# Designing a minibinder for 4-hydroxybenzoyl-CoA thioesterase

The target is 4-hydroxybenzoyl-CoA thioesterase from Alphaproteobacteria.

Target sequence: MTFHWQRKVRFRDCDPAGIVFYPRYFEMMNDLVETFFDDAIGWSFGAMHGEDGVGVPMGQIEARFTAPSRLGDMLDWRLTLSRIGGATADLVMVAEGAGARRLRATGTLVCVDVAAMKSCRWPDRIRPRLTEYLEESET

Starting binder: HFFFDPNQAQLIALYAAASLFRRDPADYRISLRLEDLENGRYTVRFTARYKDKDGKTRRIDAVLRFSAN

This is the structural model for those sequences.
């Protein structure tokens, strides 16, 4: 499955030229990942950190920007997984607006025991839910 | 309160690197990598790649180190 999320470009996202300042996209992608776990996986960051002592930081991310976004643009975000390991998941995130790609990002989430600051395996109840979002075909 | 959030560390590194690299036009790449995540220490490596006005590929690198008490 593909996870969809809409986010309007706000005044605070933009530089004086009215174009999204690039670090704001990374804040949006963090929100997208948090929303994905909450809404699609059923594992909120509150439960993850507060009850399970686990975090899911982005171990690496690369974003390619192909078109600017402007104040008032509606960004249609989508998220899929490209690989699921024992303690990791590779993801793809895409933002589009008015039928044009704005960015494509790839990254790796790492399941981390926060107290130990070490990777740990996905909980058995969580990993099957992640597999529902694996890509069935390349882009 | 949580004492550590690796996504927050990446955002801090990203904003710290923004003074070194600002790109309004499209067609650039930003890469962040979290390294040495162990014992409350970690490194964020920032890389930006873009084409200058002459079409030459340029690269900016920054490395930020973090530690928890």
């Amino acid at each position: 499955m593909t996870f969809h999320w809409q986010r309007k470009v706000r005044f605070r996202d933009c530089d004086p030229a009215g174009i999204v300042f690039y670090p704001r996209y990374f804040e949006m992608m963090n929100d997208l990942v948090e929303t994905f776990f909450d809404d699609a996986i059923g594992w909120s960051f509150g439960a993850m950190h507060g009850e399970d002592g686990v975090g899911v930081p982005m171990g690496q991310i690369e974003a390619r920007f192909t078109a600017p976004s402007r104040l008032g643009d509606m960004l249609d975000w989508r998220l899929t997984l490209s690989r699921i390991g024992g303690a990791t998941a590779d993801l793809v995130m895409v933002a589009e607006g008015a039928g044009a790609r704005r960015l494509r990002a790839t990254g790796t989430l790492v399941c981390v025991d926060v107290a130990a600051m070490k990777s740990c395996r996905w909980p058995d109840r969580i990993r099957p839910r992640l597999t529902e979002y694996l890509e069935e075909s390349e882009t | 309160h949580f004492f550590f959030d690796p996504n927050q560390a990446q955002l801090i590194a990203l904003y710290a690197a923004a003074s070194l690299f600002r790109r309004d036009p499209a067609d650039y790449r930003i890469s962040l990598r979290l390294e040495d995540l162990e014992n409350g220490r970690y490194t964020v490596r920032f890389t930006a790649r873009y084409k200058d006005k002459d079409g030459k590929t340029r690269r900016i690198d920054a490395v930020l180190r973090f530690s928890a008490n």

All structures and binding changes described here come from computational prediction, not from experiment.

## The binder's helix and first strand

The first candidate mutates binder tyrosine 15 to phenylalanine and arginine 29 to isoleucine. Tyr15 lies against target Phe21, Pro23 and Glu27, hydrogen bonding to the last, while Arg29 sits beside target Arg64. The pair is predicted to strengthen binding and becomes the baseline on which further mutations are made. Phe15 loses the hydrogen bond but adds target Arg24, and Ile29 rests on target Glu62 and Arg64. Relief of repulsion between the arginines probably helps, though neither mutation is tested alone.

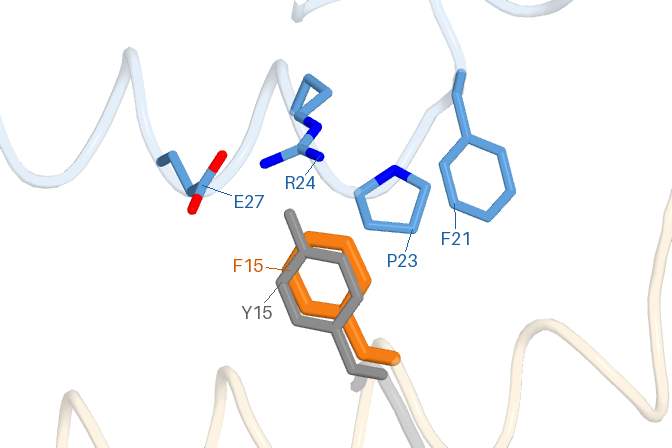
Tyrosine 15 to phenylalanine, with the old side chain gray, the new one orange, and target Phe21, Pro23, Arg24 and Glu27 blue. In every panel, a dashed line is a polar contact in that particular model; the description keeps to bonds found in a majority of the models.

Next come alanine 18 to glutamate and arginine 33 to lysine, at positions touching target Phe21 and Gln60 respectively. This candidate ranks worse. Lys33 keeps its partner, but Glu18 finds none, and the binder shifts, losing its hydrogen bonds to the backbone of target Met58. A carboxylate probably suits the nonpolar surface at Phe21 poorly.

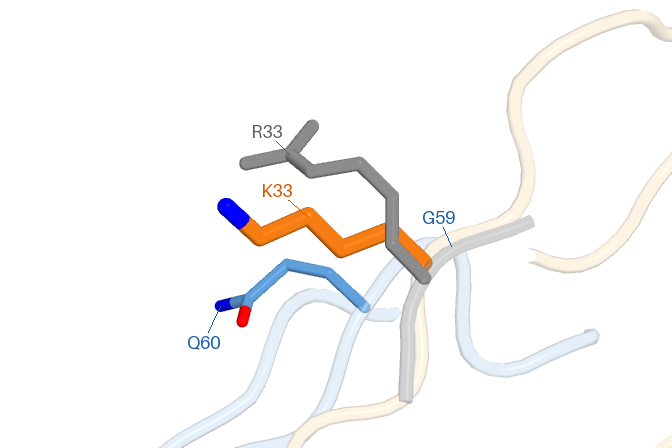
Arginine 33 to lysine, beside target Gly59 and Gln60.

Proline 6 to isoleucine is paired with alanine 18 to leucine. The old residues contact target Pro57 and Phe21, respectively. The modelled interface deteriorates. Ile6 adds target Met117 and Leu18 moves to target Tyr22 and Pro23, but both Leu18 and binder Phe15 are now off target Phe21. Extra bulk may disturb how the helix sits.

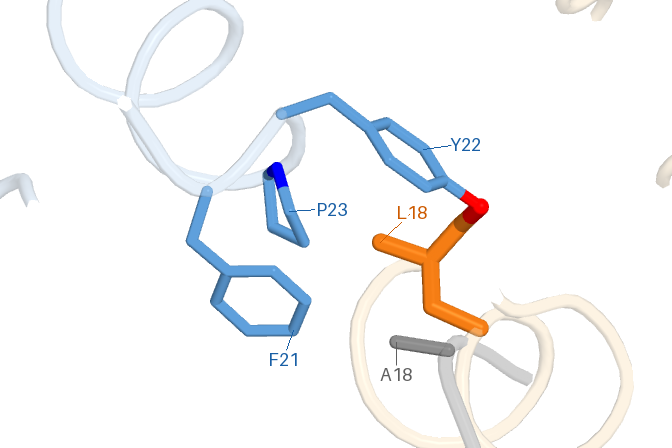
Alanine 18 to leucine, near target Phe21, Tyr22 and Pro23.

The next candidate changes leucine 11 to isoleucine, leucine 14 to alanine and alanine 26 to glycine. Leu11 meets target Phe26 and Glu27, Leu14 covers target Tyr22, Pro23 and Phe26, and Ala26 grazes target Phe65. It is a better predicted binder, and all three are kept. Ile11 now meets target Glu27 and Asn30, Ala14 retains Pro23 and Phe26, and binder Ala18 gains Tyr22. A smaller residue at 14 may let the helix settle closer.

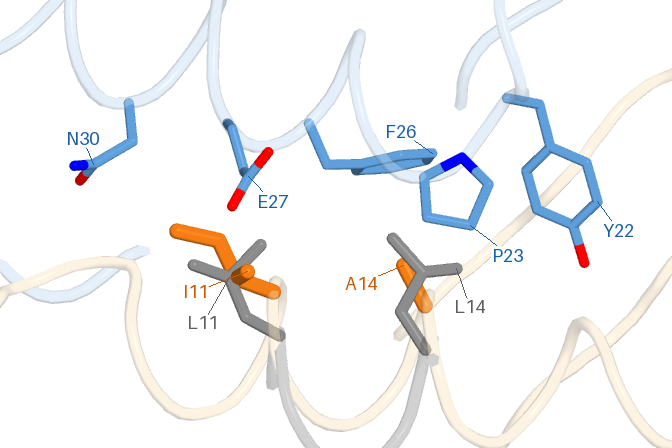
Leucine 11 to isoleucine and leucine 14 to alanine, against target Tyr22, Pro23, Phe26, Glu27 and Asn30.

## Around target Tyr22 and Gly59

Proline 6 to leucine, alanine 17 to leucine and leucine 34 to isoleucine follow. Pro6 rests on target Pro57, Ala17 brushes target Tyr22, and Leu34 both contacts target Gly59 and bonds to its backbone. Together they are predicted to weaken binding. The new leucines gain no partners, Ile34 keeps only the backbone bond, and binder Phe21 loses a hydrogen bond to Tyr22. Any of the three could be responsible.

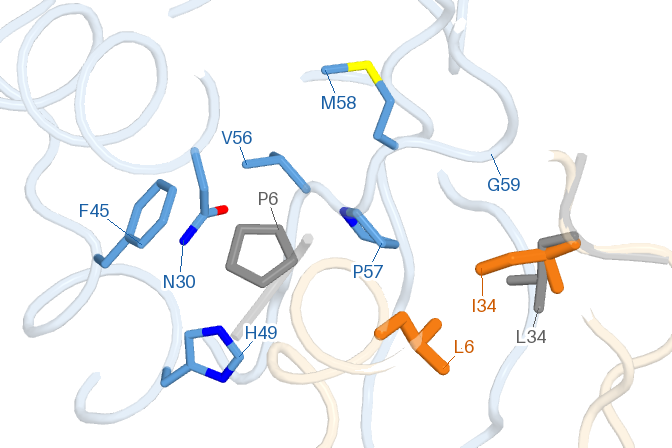
Leucine 34 to isoleucine and proline 6 to leucine, near target Val56, Pro57, Met58 and Gly59.

Alanine 17 to leucine and leucine 34 to isoleucine return, now with alanine 18 to phenylalanine. Ala18 touches target Phe21 and Tyr22, and its backbone hydrogen bonds to Tyr22. The candidate ranks far worse. Phe18 adds target Pro23 but loses that bond, and binder Ala14 leaves target Phe26. The ring may be too large for this spot.

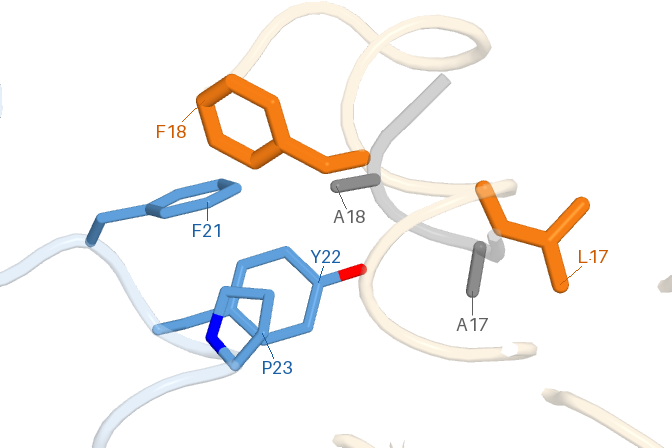
Alanine 18 to phenylalanine and alanine 17 to leucine, beside target Phe21, Tyr22 and Pro23.

Another candidate takes just alanine 17 to leucine and alanine 18 to phenylalanine, both next to target Tyr22. It too is a poorer predicted binder than the baseline, though less severely. The backbone bond from position 18 survives. Since only position 34 separates these two candidates, Ile34 appears to add a cost in this setting.

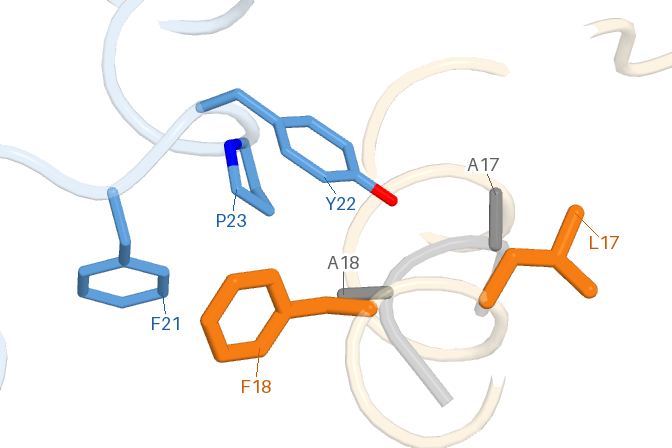
Alanine 18 to phenylalanine and alanine 17 to leucine, with target Phe21, Tyr22 and Pro23.

## The loop and strand beside target Phe65

Proline 25 to glutamate and tyrosine 28 to phenylalanine now accompany leucine 34 to isoleucine. Pro25 touches target Pro68, Tyr28 lies against target Tyr22 and Phe65, and Leu34 adjoins target Gly59. The modelled interface improves, making this the baseline. Glu25 and Phe28 keep their predecessors' contacts, Ile34 retains its backbone bond, and binder Ala18 gains target Pro23. The aromatic surroundings may favor losing the hydroxyl at 28, but the contacts offer no clear explanation.

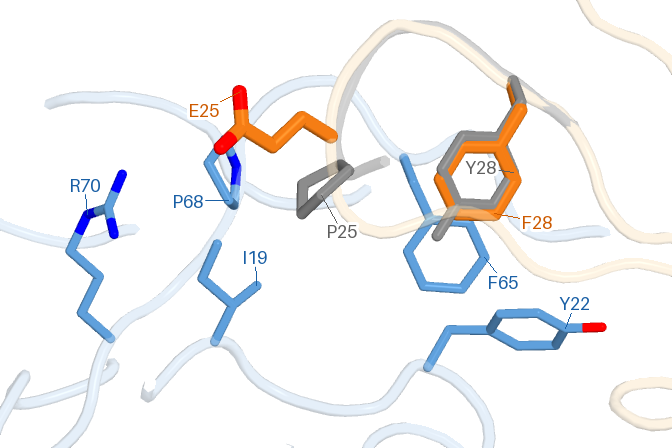
Tyrosine 28 to phenylalanine and proline 25 to glutamate, near target Tyr22, Phe65 and Pro68.

Next are phenylalanine 21 to tyrosine and isoleucine 30 to valine. Binder Phe21 leans on target Tyr22, while Ile30 nestles among target Tyr22, Phe26 and Phe65. Predicted binding weakens. Tyr21 keeps a backbone hydrogen bond to Tyr22 but loses the packing. Val30 retains its partners, though with one carbon fewer it may fill the space less well.

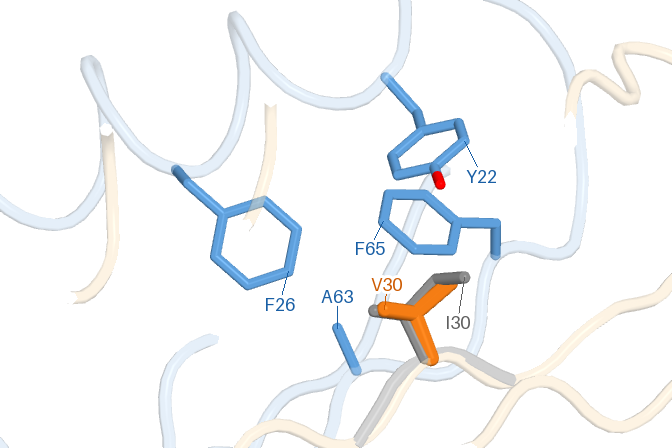
Isoleucine 30 to valine, among target Tyr22, Phe26, Ala63 and Phe65.

Proline 6 to leucine, alanine 17 to leucine and alanine 18 to phenylalanine are then combined. Pro6 touches target Pro57, Ala17 skims target Tyr22, and Ala18 contacts target Phe21, Tyr22 and Pro23. The result ranks worse. Leu17 gains a backbone hydrogen bond to Tyr22, but binder Ile11 and Phe15 lose target Asn30 and Glu27, respectively. Bulk at one end of the helix may unseat the rest.

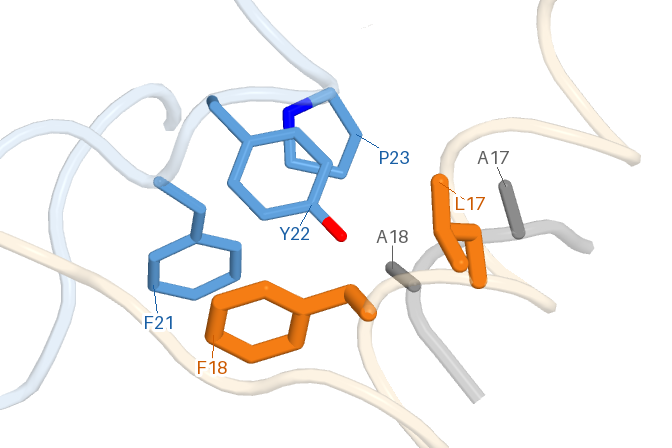
Alanine 18 to phenylalanine and alanine 17 to leucine, facing target Phe21, Tyr22 and Pro23.

Phenylalanine 21 to asparagine comes with glycine 26 to aspartate. Binder Phe21 contacts target Tyr22, and Gly26 lightly touches target Phe65 and Thr66. The modelled interface deteriorates sharply. Asp26 reaches target Pro68, but Asn21 hardly meets Tyr22 and loses the backbone bond. Losing the ring probably matters, as might losing glycine's flexibility.

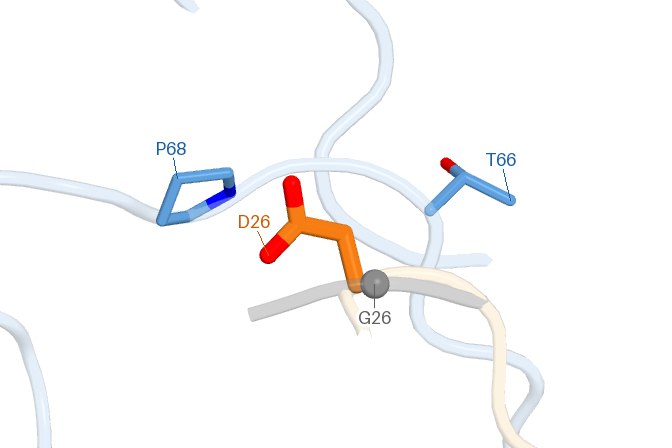
Glycine 26 to aspartate, near target Thr66 and Pro68.

The strand then receives isoleucine 30 to tryptophan and arginine 33 to proline. Ile30 sits in the target's aromatic cluster and pairs with the backbone of target Ala63, while Arg33 lies along target Gln60. This is a far poorer predicted binder, with no reliable placement on the target. Tryptophan may overfill the cluster, and proline, which lacks a backbone NH, may disrupt the strand.

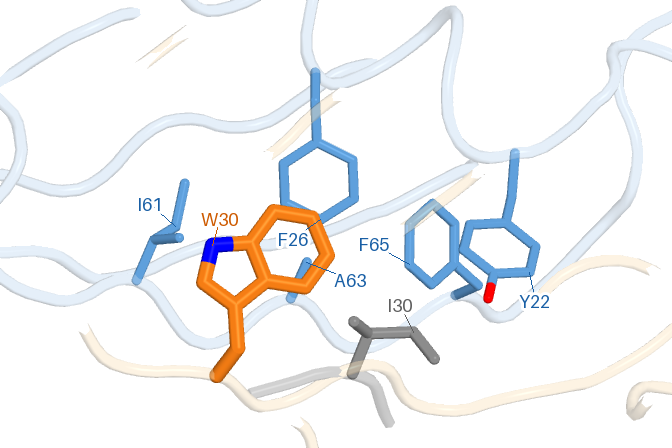
Isoleucine 30 to tryptophan, overlaid on the baseline's pose, among target Tyr22, Phe26, Ile61, Ala63 and Phe65.

Proline 6 to alanine and phenylalanine 21 to leucine alter residues resting on target Pro57 and Tyr22, respectively. The candidate ranks worse. Both replacements make only glancing contact, suggesting that each gives up useful packing.

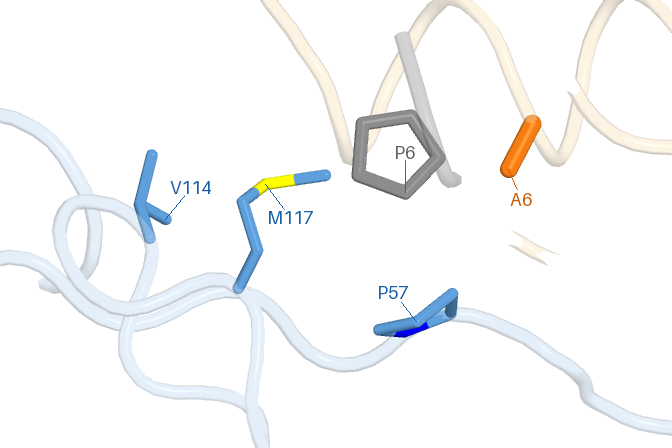
Proline 6 to alanine, near target Pro57, Val114 and Met117.

## The surface around target Phe26 and Ile61

Glutamine 10 to leucine is paired with alanine 16 to glutamine. Gln10 touches target Met58, while Ala16 has no lasting target contact. The mutations are predicted to strengthen binding and enter the baseline. Leu10 spans target Met58, Gln60 and Ile61, and binder Asn7 hydrogen bonds to target Asn30 and the Met58 backbone. Gln16 still has no steady partner, so nonpolar packing by Leu10 is the likelier cause.

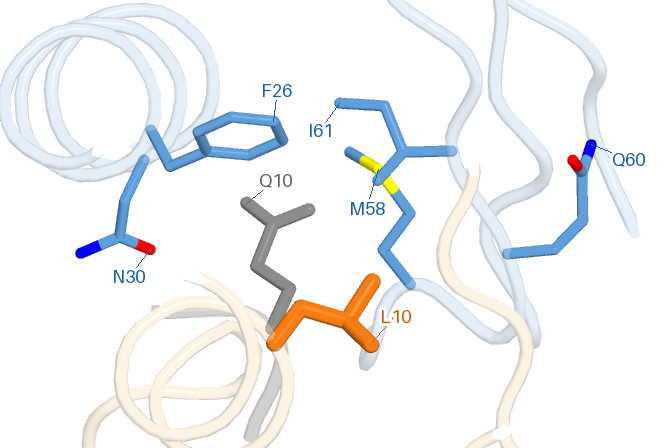
Glutamine 10 to leucine, among target Phe26, Asn30, Met58, Gln60 and Ile61.

Phenylalanine 3 to valine, proline 6 to isoleucine and alanine 14 to phenylalanine come next. Phe3 has no steady partner, Pro6 touches target Val56 and Pro57, and Ala14 faces target Pro23 and Phe26. The candidate ranks much worse. Phe14 adds target Ile61 and Val3 finds target Gly55, but Ile6 loses Val56, and binder Asn7 and Leu10 lose target Asn30 and Gln60. The large ring may wedge the helix away.

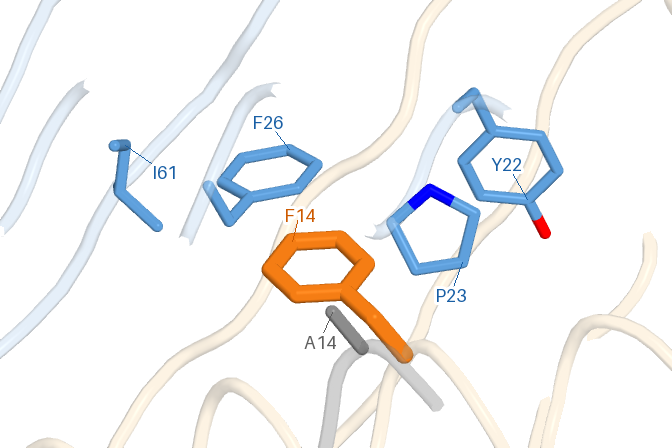
Alanine 14 to phenylalanine, against target Tyr22, Pro23, Phe26 and Ile61.

Another candidate changes phenylalanine 3 to tyrosine, leucine 32 to phenylalanine and leucine 37 to phenylalanine. Phe3 lacks a stable contact, Leu32 meets target Phe26 and Ile61, and Leu37 grazes target Met117. Predicted binding is essentially unchanged, so the baseline stays. Phe32 keeps the same partners and Phe37 engages Met117 more fully, perhaps offsetting contacts lost by binder Leu10 and Ala18.

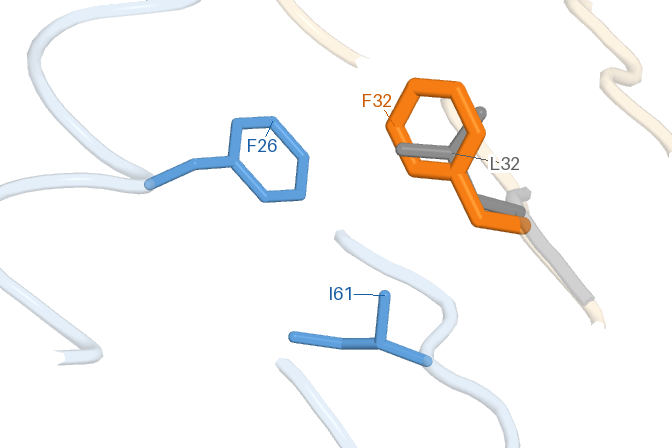
Leucine 32 to phenylalanine, beside target Phe26 and Ile61.

Phenylalanine 15 to tyrosine is combined with phenylalanine 46 to arginine. Phe15 covers target Phe21, Pro23, Arg24 and Glu27, whereas Phe46, on the binder's second strand, has no steady target contact. The modelled interface deteriorates greatly. Tyr15 hydrogen bonds to Arg24 and Glu27, yet binder Leu10 loses target Gln60 and Ile61, and Ala18 loses its bond to target Tyr22. Arg46 may disturb the binder's own core, so the hydroxyl cannot be blamed alone.

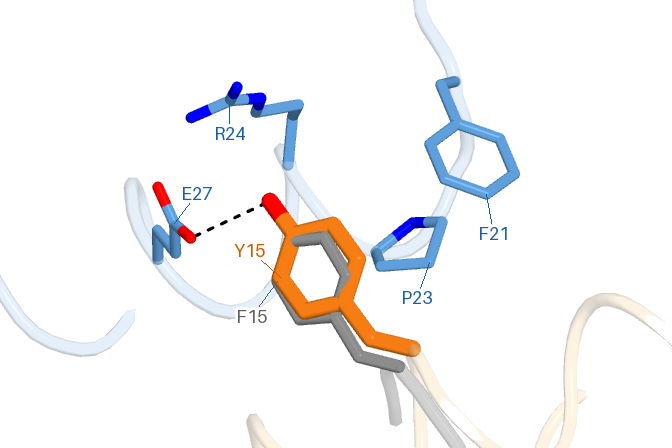
Phenylalanine 15 to tyrosine, with target Phe21, Pro23, Arg24 and Glu27.

## What this target wants from a binder

The best design is the baseline that acquired Leu10 and Gln16. It ranks far better than the start, with a confidently predicted interface.

Final binder: HFFFDPNQALIIAAFQAASLFRRDEGDFIISLRIEDLENGRYTVRFTARYKDKDGKTRRIDAVLRFSAN

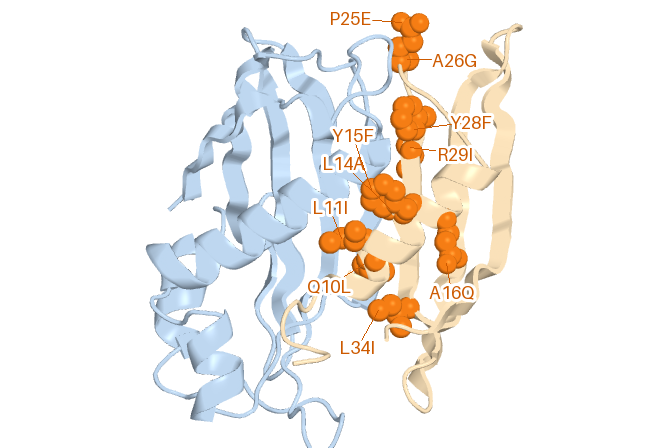
The final complex, with the target pale blue, the binder pale orange and side chains that differ from the start as orange spheres.

The predictions favor a binder strand that pairs with target Gly59, Ile61 and Phe65 and with Ala63, through the backbones of binder residues 34, 32, 28 and 30 respectively. Phe28 and Ile30 fill the target's aromatic cluster, position 32 appears to accept leucine or phenylalanine, and uncharged Ile29 suits the neighborhood of target Arg64.

On the binder's helix, they favor nonpolar Leu10, Ile11 and Phe15, with small alanines at 14, 17 and 18. In the loops, they favor keeping Pro6 against target Pro57 and binder Phe21 against target Tyr22.

They argue against bulk where the helix approaches target Tyr22 and Pro23, charge at binder positions 18 and 46, and tryptophan at 30 together with proline at 33. Because the mutations were made in groups, these individual preferences remain inferences.